# Side-chain swaps in a nanobody against a Methanobrevibacter SseB-domain protein

The target was an SseB protein N-terminal domain-containing protein from Methanobrevibacter, and the sequence used may represent a single domain of it. The binding site combined hydrophobic side chains on strands and a helix with many acidic residues, most of them in loops.

Target sequence: MEINIEELKKVTLYCPTYKVDDDMNFIAFGDENNFKIAVFTTEEKYEAGYEYLKLDQQEQEYSLYTTDMELFIELAVNDDGFSGLIVNLPEDNMIVDSEKLASLK

Starting nanobody (VHH) sequence: QVQLQESGGGLVQSGGSLRLSCAASRNNGTIVRFGWYRQAPGNQRELVASISDSGSTNYVDSVKGRFTISRDIAENTVYLQMNSLNPEDTAVYYCKGILRRSPVNFDYWGKGTQVTVSS

Structure prediction before any mutation:
Amino acid sequence: MEINIEELKKVTLYCPTYKVDDDMNFIAFGDENNFKIAVFTTEEKYEAGYEYLKLDQQEQEYSLYTTDMELFIELAVNDDGFSGLIVNLPEDNMIVDSEKLASLK
Amino acid sequence: QVQLQESGGGLVQSGGSLRLSCAASRNNGTIVRFGWYRQAPGNQRELVASISDSGSTNYVDSVKGRFTISRDIAENTVYLQMNSLNPEDTAVYYCKGILRRSPVNFDYWGKGTQVTVSS
């Protein structure tokens, strides 16, 4: 399915998050200079990813956070370490790089 | 990428003391929590002590009163003073750092340093 850019901006994103000393954090892959954030496009995809990542077996407790693409568009514009989104692990494993996200601004 | 380097491990007799150090390389964030973990053969890695950037500390019960965690913010270094060591403290000790780069964190681990306590 081709995704229209305007439709992409409207997508509700389901994000696993955890807290360290009251700061909410997304799940990231990479390092502080080049990282991608894990997100999901439906609650069903989120639940599959939760199982795949074994989030119920981790030291920290994970919570569902919902948001939209605007948060990640702003991150792509403002943080040169953020390199994009990893969408719908493990099944789709689609990458939306930060250059594409920034172009939606 | 942050690198953590432990030092200060070695062989010591029961009742003795060791001081472990862990220096973090220069980084583009704030290490908001350091921790010392240990792993003996056949066991899972366990937390021993942790310290936040505000100085708040936590210890596993088996080391309370004997071990002291501290940090030098300027040197980006964490220490573990280990007193009254006994053979049950024998393990590889690992330094862990949690780097904050909002809105994400990164965990970094050292390679470990061996501590051996003889009877």

All structures and outcomes described here were predicted by computer models, and none was checked by experiment. Residues were numbered sequentially along each chain, without an antibody numbering scheme.

The starting nanobody made most of its contacts through CDR3, its third complementarity-determining region. Binder Pro103, Val104 and Phe106 together covered a patch that included target Phe26, Ala28, Phe35, Ile37 and Leu75. Arginines in CDR1 and CDR3 formed salt bridges with target aspartates.

## The middle of CDR3 and positions in CDR1 and CDR2

Trial 1 put methionine in place of Phe34 and isoleucine in place of Pro103 in the binder. Predicted affinity was higher than for the starting design, and both swaps were carried forward. Position 34, in CDR1, had no steady target contact with either side chain. In CDR3, Ile103 kept the proline's backbone hydrogen bond to target Phe26 and its contacts with Phe26 and Leu75, and it also reached target Ile37. Binder Arg100 lost its salt bridge to target Asp23. Fuller coverage of the hydrophobic patch was a plausible cause of the gain, although this trial could not separate the swaps.

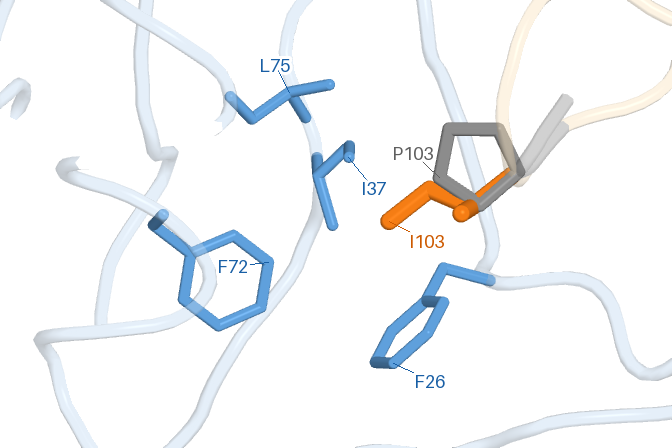
Isoleucine (orange) in place of binder Pro103 (gray), with target Phe26, Ile37, Phe72 and Leu75 in blue. These views use one predicted model apiece and draw its polar contacts as dashes; the text goes by what most predictions agree on, which may be fewer bonds.

In trial 2, arginine in place of Asp53 left predicted binding essentially unchanged, and the swap was not kept. Neither residue at this CDR2 position engaged the target consistently, which may be why reversing the charge mattered so little, even against an acidic site. Binder Gln1 lost its contacts with target Asp31 at no apparent cost.

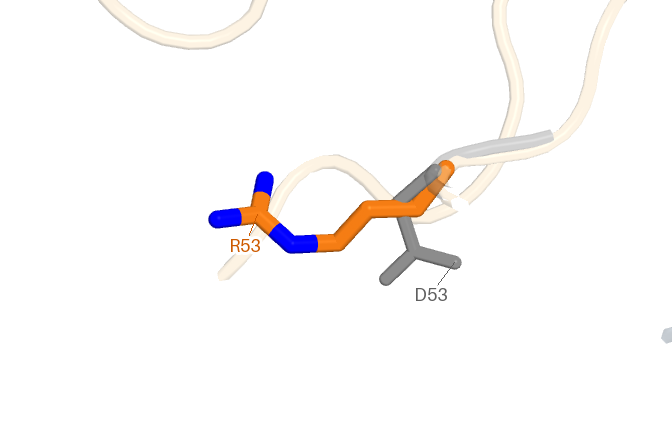
Arginine in place of binder Asp53, with no target residue near enough to be drawn.

Trial 3 combined glycine in place of Ser52 with valine in place of Ile103, and it scored below the best design so far. The glycine gave up a marginal contact with target Asp21. Val103 retained the backbone hydrogen bond and packing with target Phe26 but no longer reached Ile37 or Leu75, while binder Ser102 gained a hydrogen bond to target Asp79. Valine is one carbon smaller than isoleucine and may have underfilled the patch, though added flexibility in CDR2 could also have contributed.

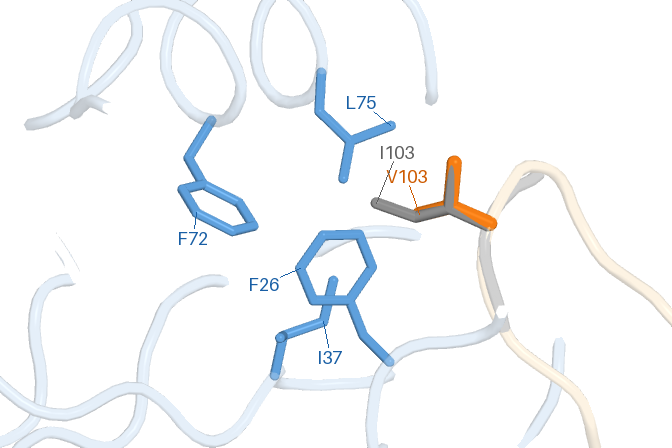
Valine in place of binder Ile103, beside target Phe26, Ile37, Phe72 and Leu75.

With glycine in place of Arg33 in trial 4, computed binding went down. This CDR1 arginine had formed a salt bridge with target Asp21, whereas glycine, which has no side chain, made no lasting contact. A new backbone hydrogen bond from binder Val2 to target Glu32 apparently did not make up for the missing charge pair.

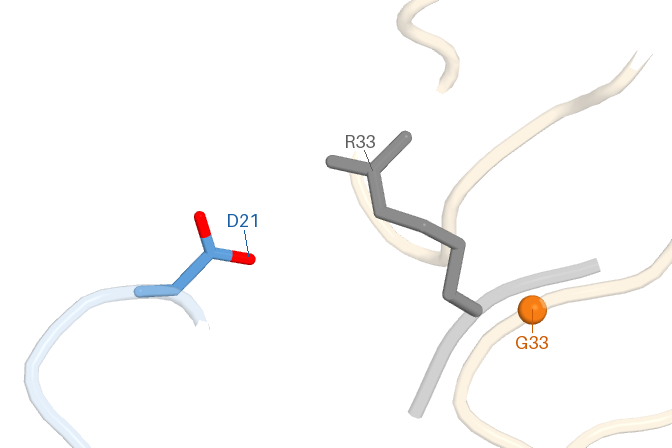
Glycine in place of binder Arg33, shown with target Asp21.

## Around target Val20 and Asn25

Trial 5 introduced arginine in place of Asn105 and leucine in place of Tyr108, and predicted binding was reduced. Asn105 had rested against target Asn25. The arginine kept that contact, hydrogen-bonded to Asn25, reached target Val20 and formed a salt bridge with target Asp23. Leu108, however, lost the tyrosine's hydrogen bond to target Glu32.

Other binder arginines changed contacts as well. Arg33 lost its bridge to target Asp21, and Arg100 exchanged hydrogen bonds with target Met24 and Asn25 for a bridge to Asp23. The long new side chain may have disturbed its neighbours, but the loss at position 108 could equally have been responsible.

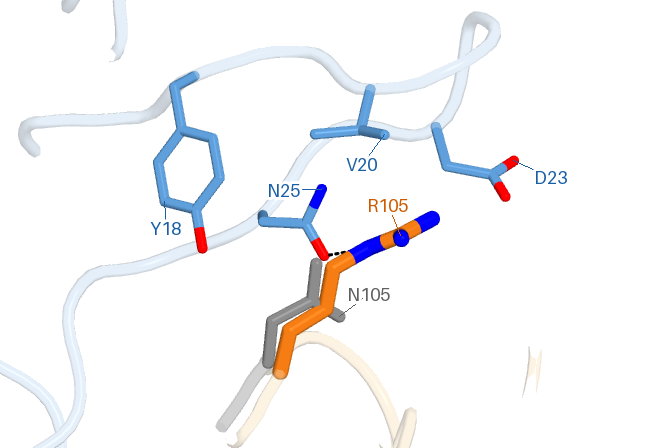
Arginine in place of binder Asn105, with target Tyr18, Val20, Asp23 and Asn25.

Trial 6 tested serine in place of Asn105 alone. Predicted binding was improved, and this became the best design so far, carrying Met34, Ile103 and Ser105. Where asparagine had simply leaned on target Asn25, serine hydrogen-bonded to it through both backbone and side chain. Binder Ile98 also settled against target Val20, although Gln1 lost a hydrogen bond to target Asp31. The small polar side chain probably let CDR3 fit more closely along this part of the target.

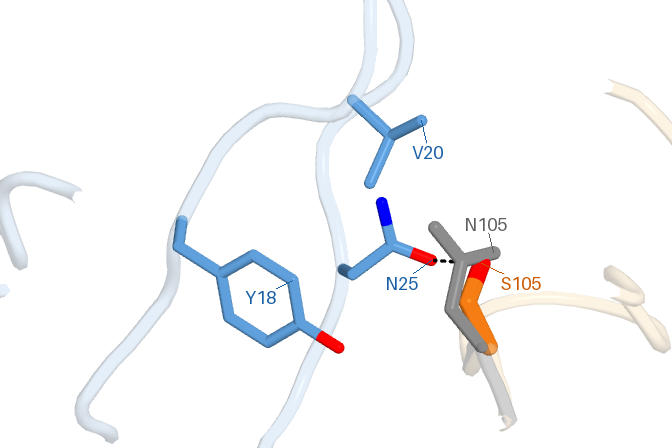
Serine in place of binder Asn105, with target Tyr18, Val20 and Asn25.

In trial 7, glycine in place of Ser105 gave lower predicted affinity. The hydrogen bonds to target Asn25 disappeared, and the glycine backbone bonded to target Tyr18 instead. Binder Arg100 regained its salt bridge with target Asp23. Small size alone therefore seemed insufficient, and the serine's hydroxyl or its less flexible backbone probably mattered too.

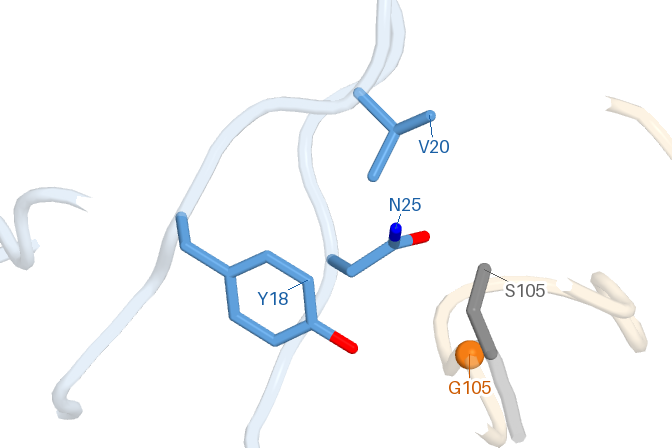
Glycine in place of binder Ser105, with target Tyr18, Val20 and Asn25.

Phenylalanine in place of Val32, the swap in trial 8, scored below the best design so far. The CDR1 valine had only grazed target Val20 and Asp21, and the aromatic ring made fuller contact with both. At the same time, binder Ile98 lost its contact with Val20. The ring may thus have gained its place at the expense of useful CDR3 packing.

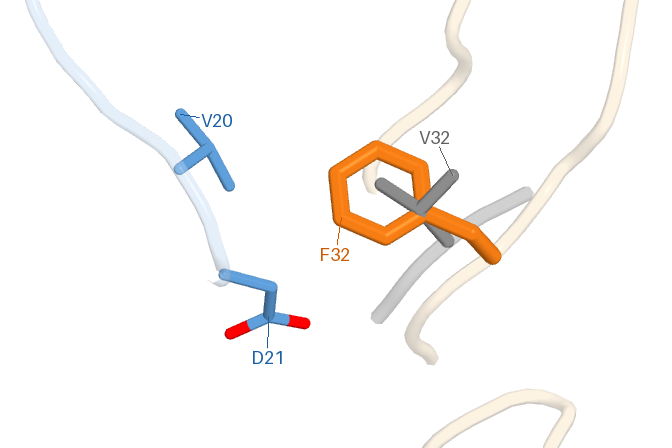
Phenylalanine in place of binder Val32, next to target Val20 and Asp21.

## CDR3 residues 99 to 101 and the acidic surface

Trial 9 put threonine in place of Arg100, and computed binding went down. The arginine had lain against target Asp23 and hydrogen-bonded to target Asn25 and the backbone of Met24. Threonine only brushed Asn25, and the contact between binder Ile98 and target Val20 was lost again. Arg100 had no salt bridge in the best design so far, so its value probably lay in its reach and its hydrogen-bond donors.

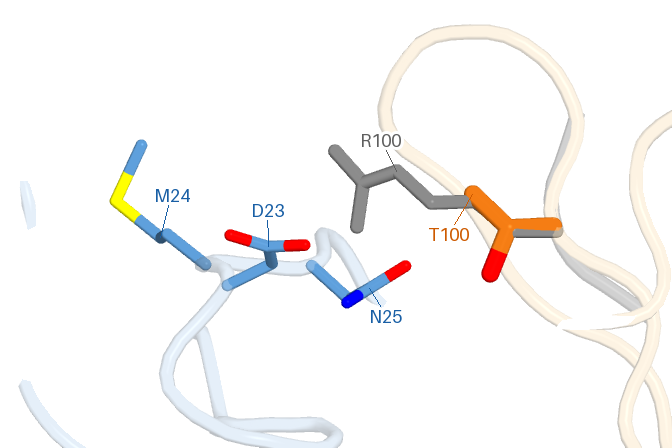
Threonine in place of binder Arg100, with target Asp23, Met24 and Asn25.

Trial 10 paired threonine in place of Leu99 with methionine in place of Arg101. Predicted affinity was lower. Leu99 had sat against target Glu32, which the threonine scarcely reached. Arg101 had formed salt bridges with target Asp79 and Asp80, contacted Phe35 and hydrogen-bonded to the Glu32 backbone. Methionine only rested on Glu32, as binder Tyr108 now did too. Losing polar contacts in such an acidic region was a likely cost, but the share due to each swap remained unknown.

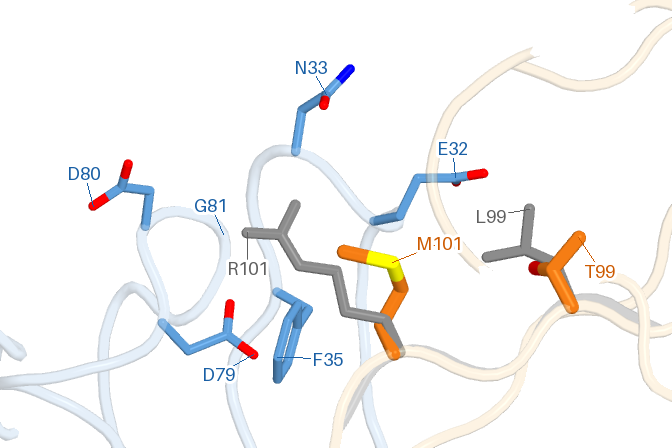
Methionine in place of binder Arg101 and threonine in place of Leu99, with target Glu32, Asn33, Phe35, Asp79, Asp80 and Gly81.

In trial 11, histidine in place of Arg101 scored about level with the best design so far, and arginine was retained. Histidine lacked the salt bridges, but it fitted against target Glu32, Phe35 and Asp79 and hydrogen-bonded to Asp79. Elsewhere, binder Gln1 gained hydrogen bonds to target Asp31 and Glu32, and binder Asn28 lost its bond to target Asn33. Salt bridges at position 101 appeared dispensable when the replacement still offered a polar contact with Asp79 and packing against Phe35.

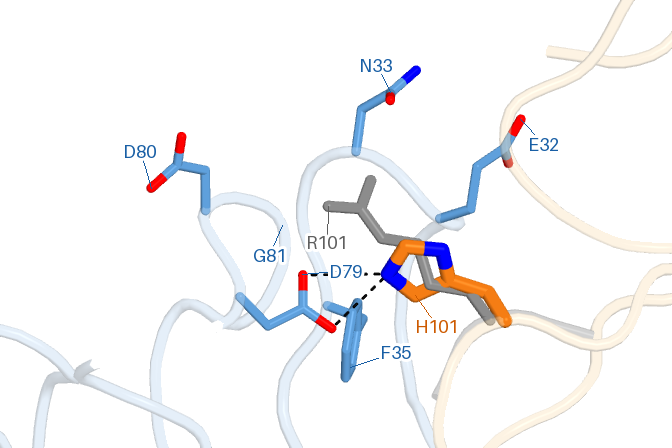
Histidine in place of binder Arg101, with target Glu32, Asn33, Phe35, Asp79, Asp80 and Gly81.

## CDR1 opposite target Asp21

With histidine in place of Arg33 in trial 12, predicted binding was reduced. The salt bridge to target Asp21 gave way to a glancing contact, and binder Asp53 now lay close to the like charge of Asp21. Histidine is shorter than arginine and mostly uncharged at neutral pH, so it probably could neither pair with the target aspartate nor offset that repulsion.

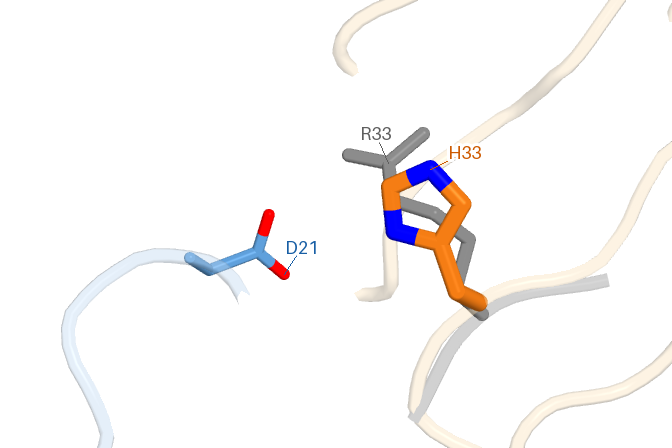
Histidine in place of binder Arg33, shown with target Asp21.

Trial 13 put tyrosine in place of Arg33, and the design scored below the best design so far. Despite its size and hydroxyl group, tyrosine found no stable contact to replace the bridge with target Asp21. Taken with the glycine and histidine results, this suggested that the position needed a long, positively charged side chain.

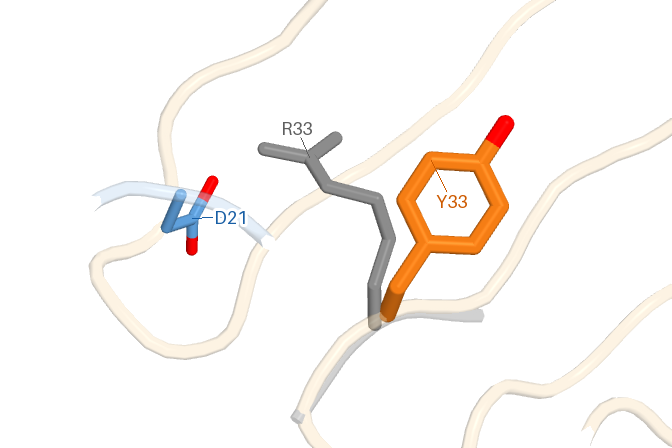
Tyrosine in place of binder Arg33, shown with target Asp21.

## The hydrophobic patch and the target loop around Glu32

In trial 14, leucine in place of Phe106 lowered predicted affinity. The phenylalanine had spread across target Ala28, Gly30, Asp31, Glu32 and Phe35, whereas leucine reached only Asp31 and Glu32. New hydrogen bonds linked the backbone of binder Ser105 to target Tyr18, and binder Tyr108 to the backbone of target Glu32. They did not appear to compensate for the broad, flat ring that had spanned the loop and Phe35.

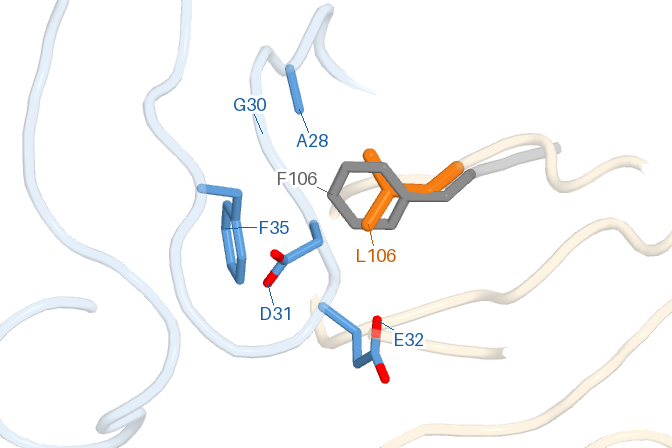
Leucine in place of binder Phe106, with target Ala28, Gly30, Asp31, Glu32 and Phe35.

Trial 15 put proline in place of Ile103, restoring the starting residue, and computed binding went down. Proline kept the backbone hydrogen bond to target Phe26 and the contacts with Phe26 and Leu75, but fell short of Ile37. Binder Arg101 also came away from target Phe35. Because Met34 stayed in place, this trial isolated position 103 and supported the inference that isoleucine had contributed in trial 1 by covering more of the patch.

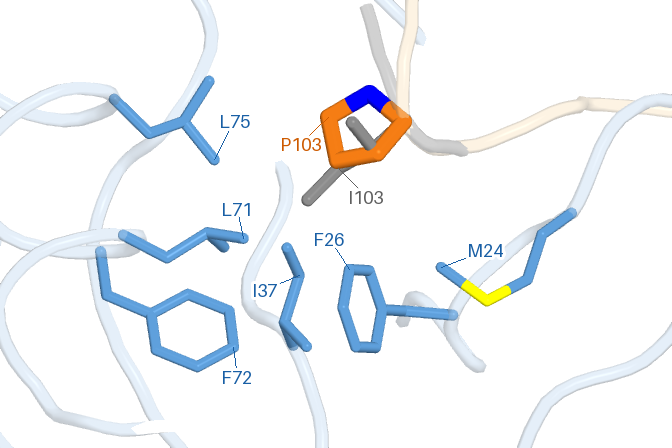
Proline in place of binder Ile103, with target Met24, Phe26, Ile37, Leu71, Phe72 and Leu75.

Trial 16 combined aspartate in place of Asn28 with asparagine in place of Tyr108. Predicted binding was reduced. Binder Asn28 had hydrogen-bonded to target Asn33, and binder Tyr108 to target Glu32, but neither replacement held a contact. Binder Arg101 again lost touch with target Phe35, while Gln1 gained a backbone hydrogen bond to Glu32. The lost bonds, or added negative charge near an acidic loop, could have explained the result, and neither swap could be blamed alone.

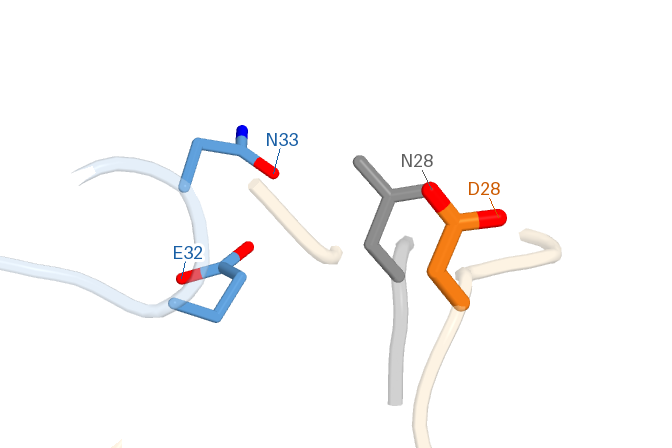
Aspartate in place of binder Asn28, near target Glu32 and Asn33.

## The whole interface

The best design overall came from trial 6, with methionine in place of Phe34, isoleucine in place of Pro103 and serine in place of Asn105. Its predicted affinity was far higher than that of the starting design, and its interface was modelled with confidence. The contribution of Met34 was never isolated.

Final nanobody sequence: QVQLQESGGGLVQSGGSLRLSCAASRNNGTIVRMGWYRQAPGNQRELVASISDSGSTNYVDSVKGRFTISRDIAENTVYLQMNSLNPEDTAVYYCKGILRRSIVSFDYWGKGTQVTVSS

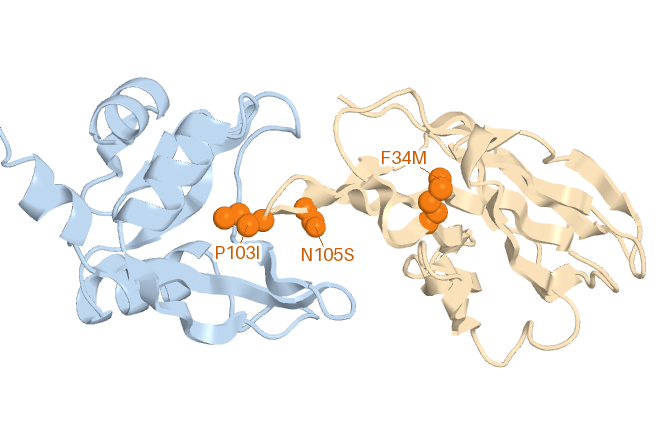
The whole final complex, with the target in pale blue, the binder in pale orange and the side chains that differ from the start as orange spheres.

The predictions favored a CDR3 that covered the target's hydrophobic patch, with isoleucine at position 103 reaching target Phe26, Ile37 and Leu75, and an aromatic ring at 106 spanning the Glu32 loop and Phe35. Binder Val104 shared this surface but was not varied. Around that core, they favored arginine at 33 to pair with target Asp21, a long hydrogen-bond donor at 100 for target Met24 and Asn25, and a small hydroxyl side chain at 105 for Asn25. Binder position 101 accepted arginine or histidine, both of which engaged target Asp79 and Phe35.

Smaller side chains at binder positions 100, 103 or 106, glycine at 105, a bulky ring at 32 and loss of the positive charge at 33 were all expected to hurt. The case for keeping binder Asn28, Ser52, Leu99 and Tyr108 was less certain, since they were changed only in paired swaps. Extra contacts did not by themselves improve predicted binding, so the predictions favored side chains that fitted their own site while preserving the main contacts around them.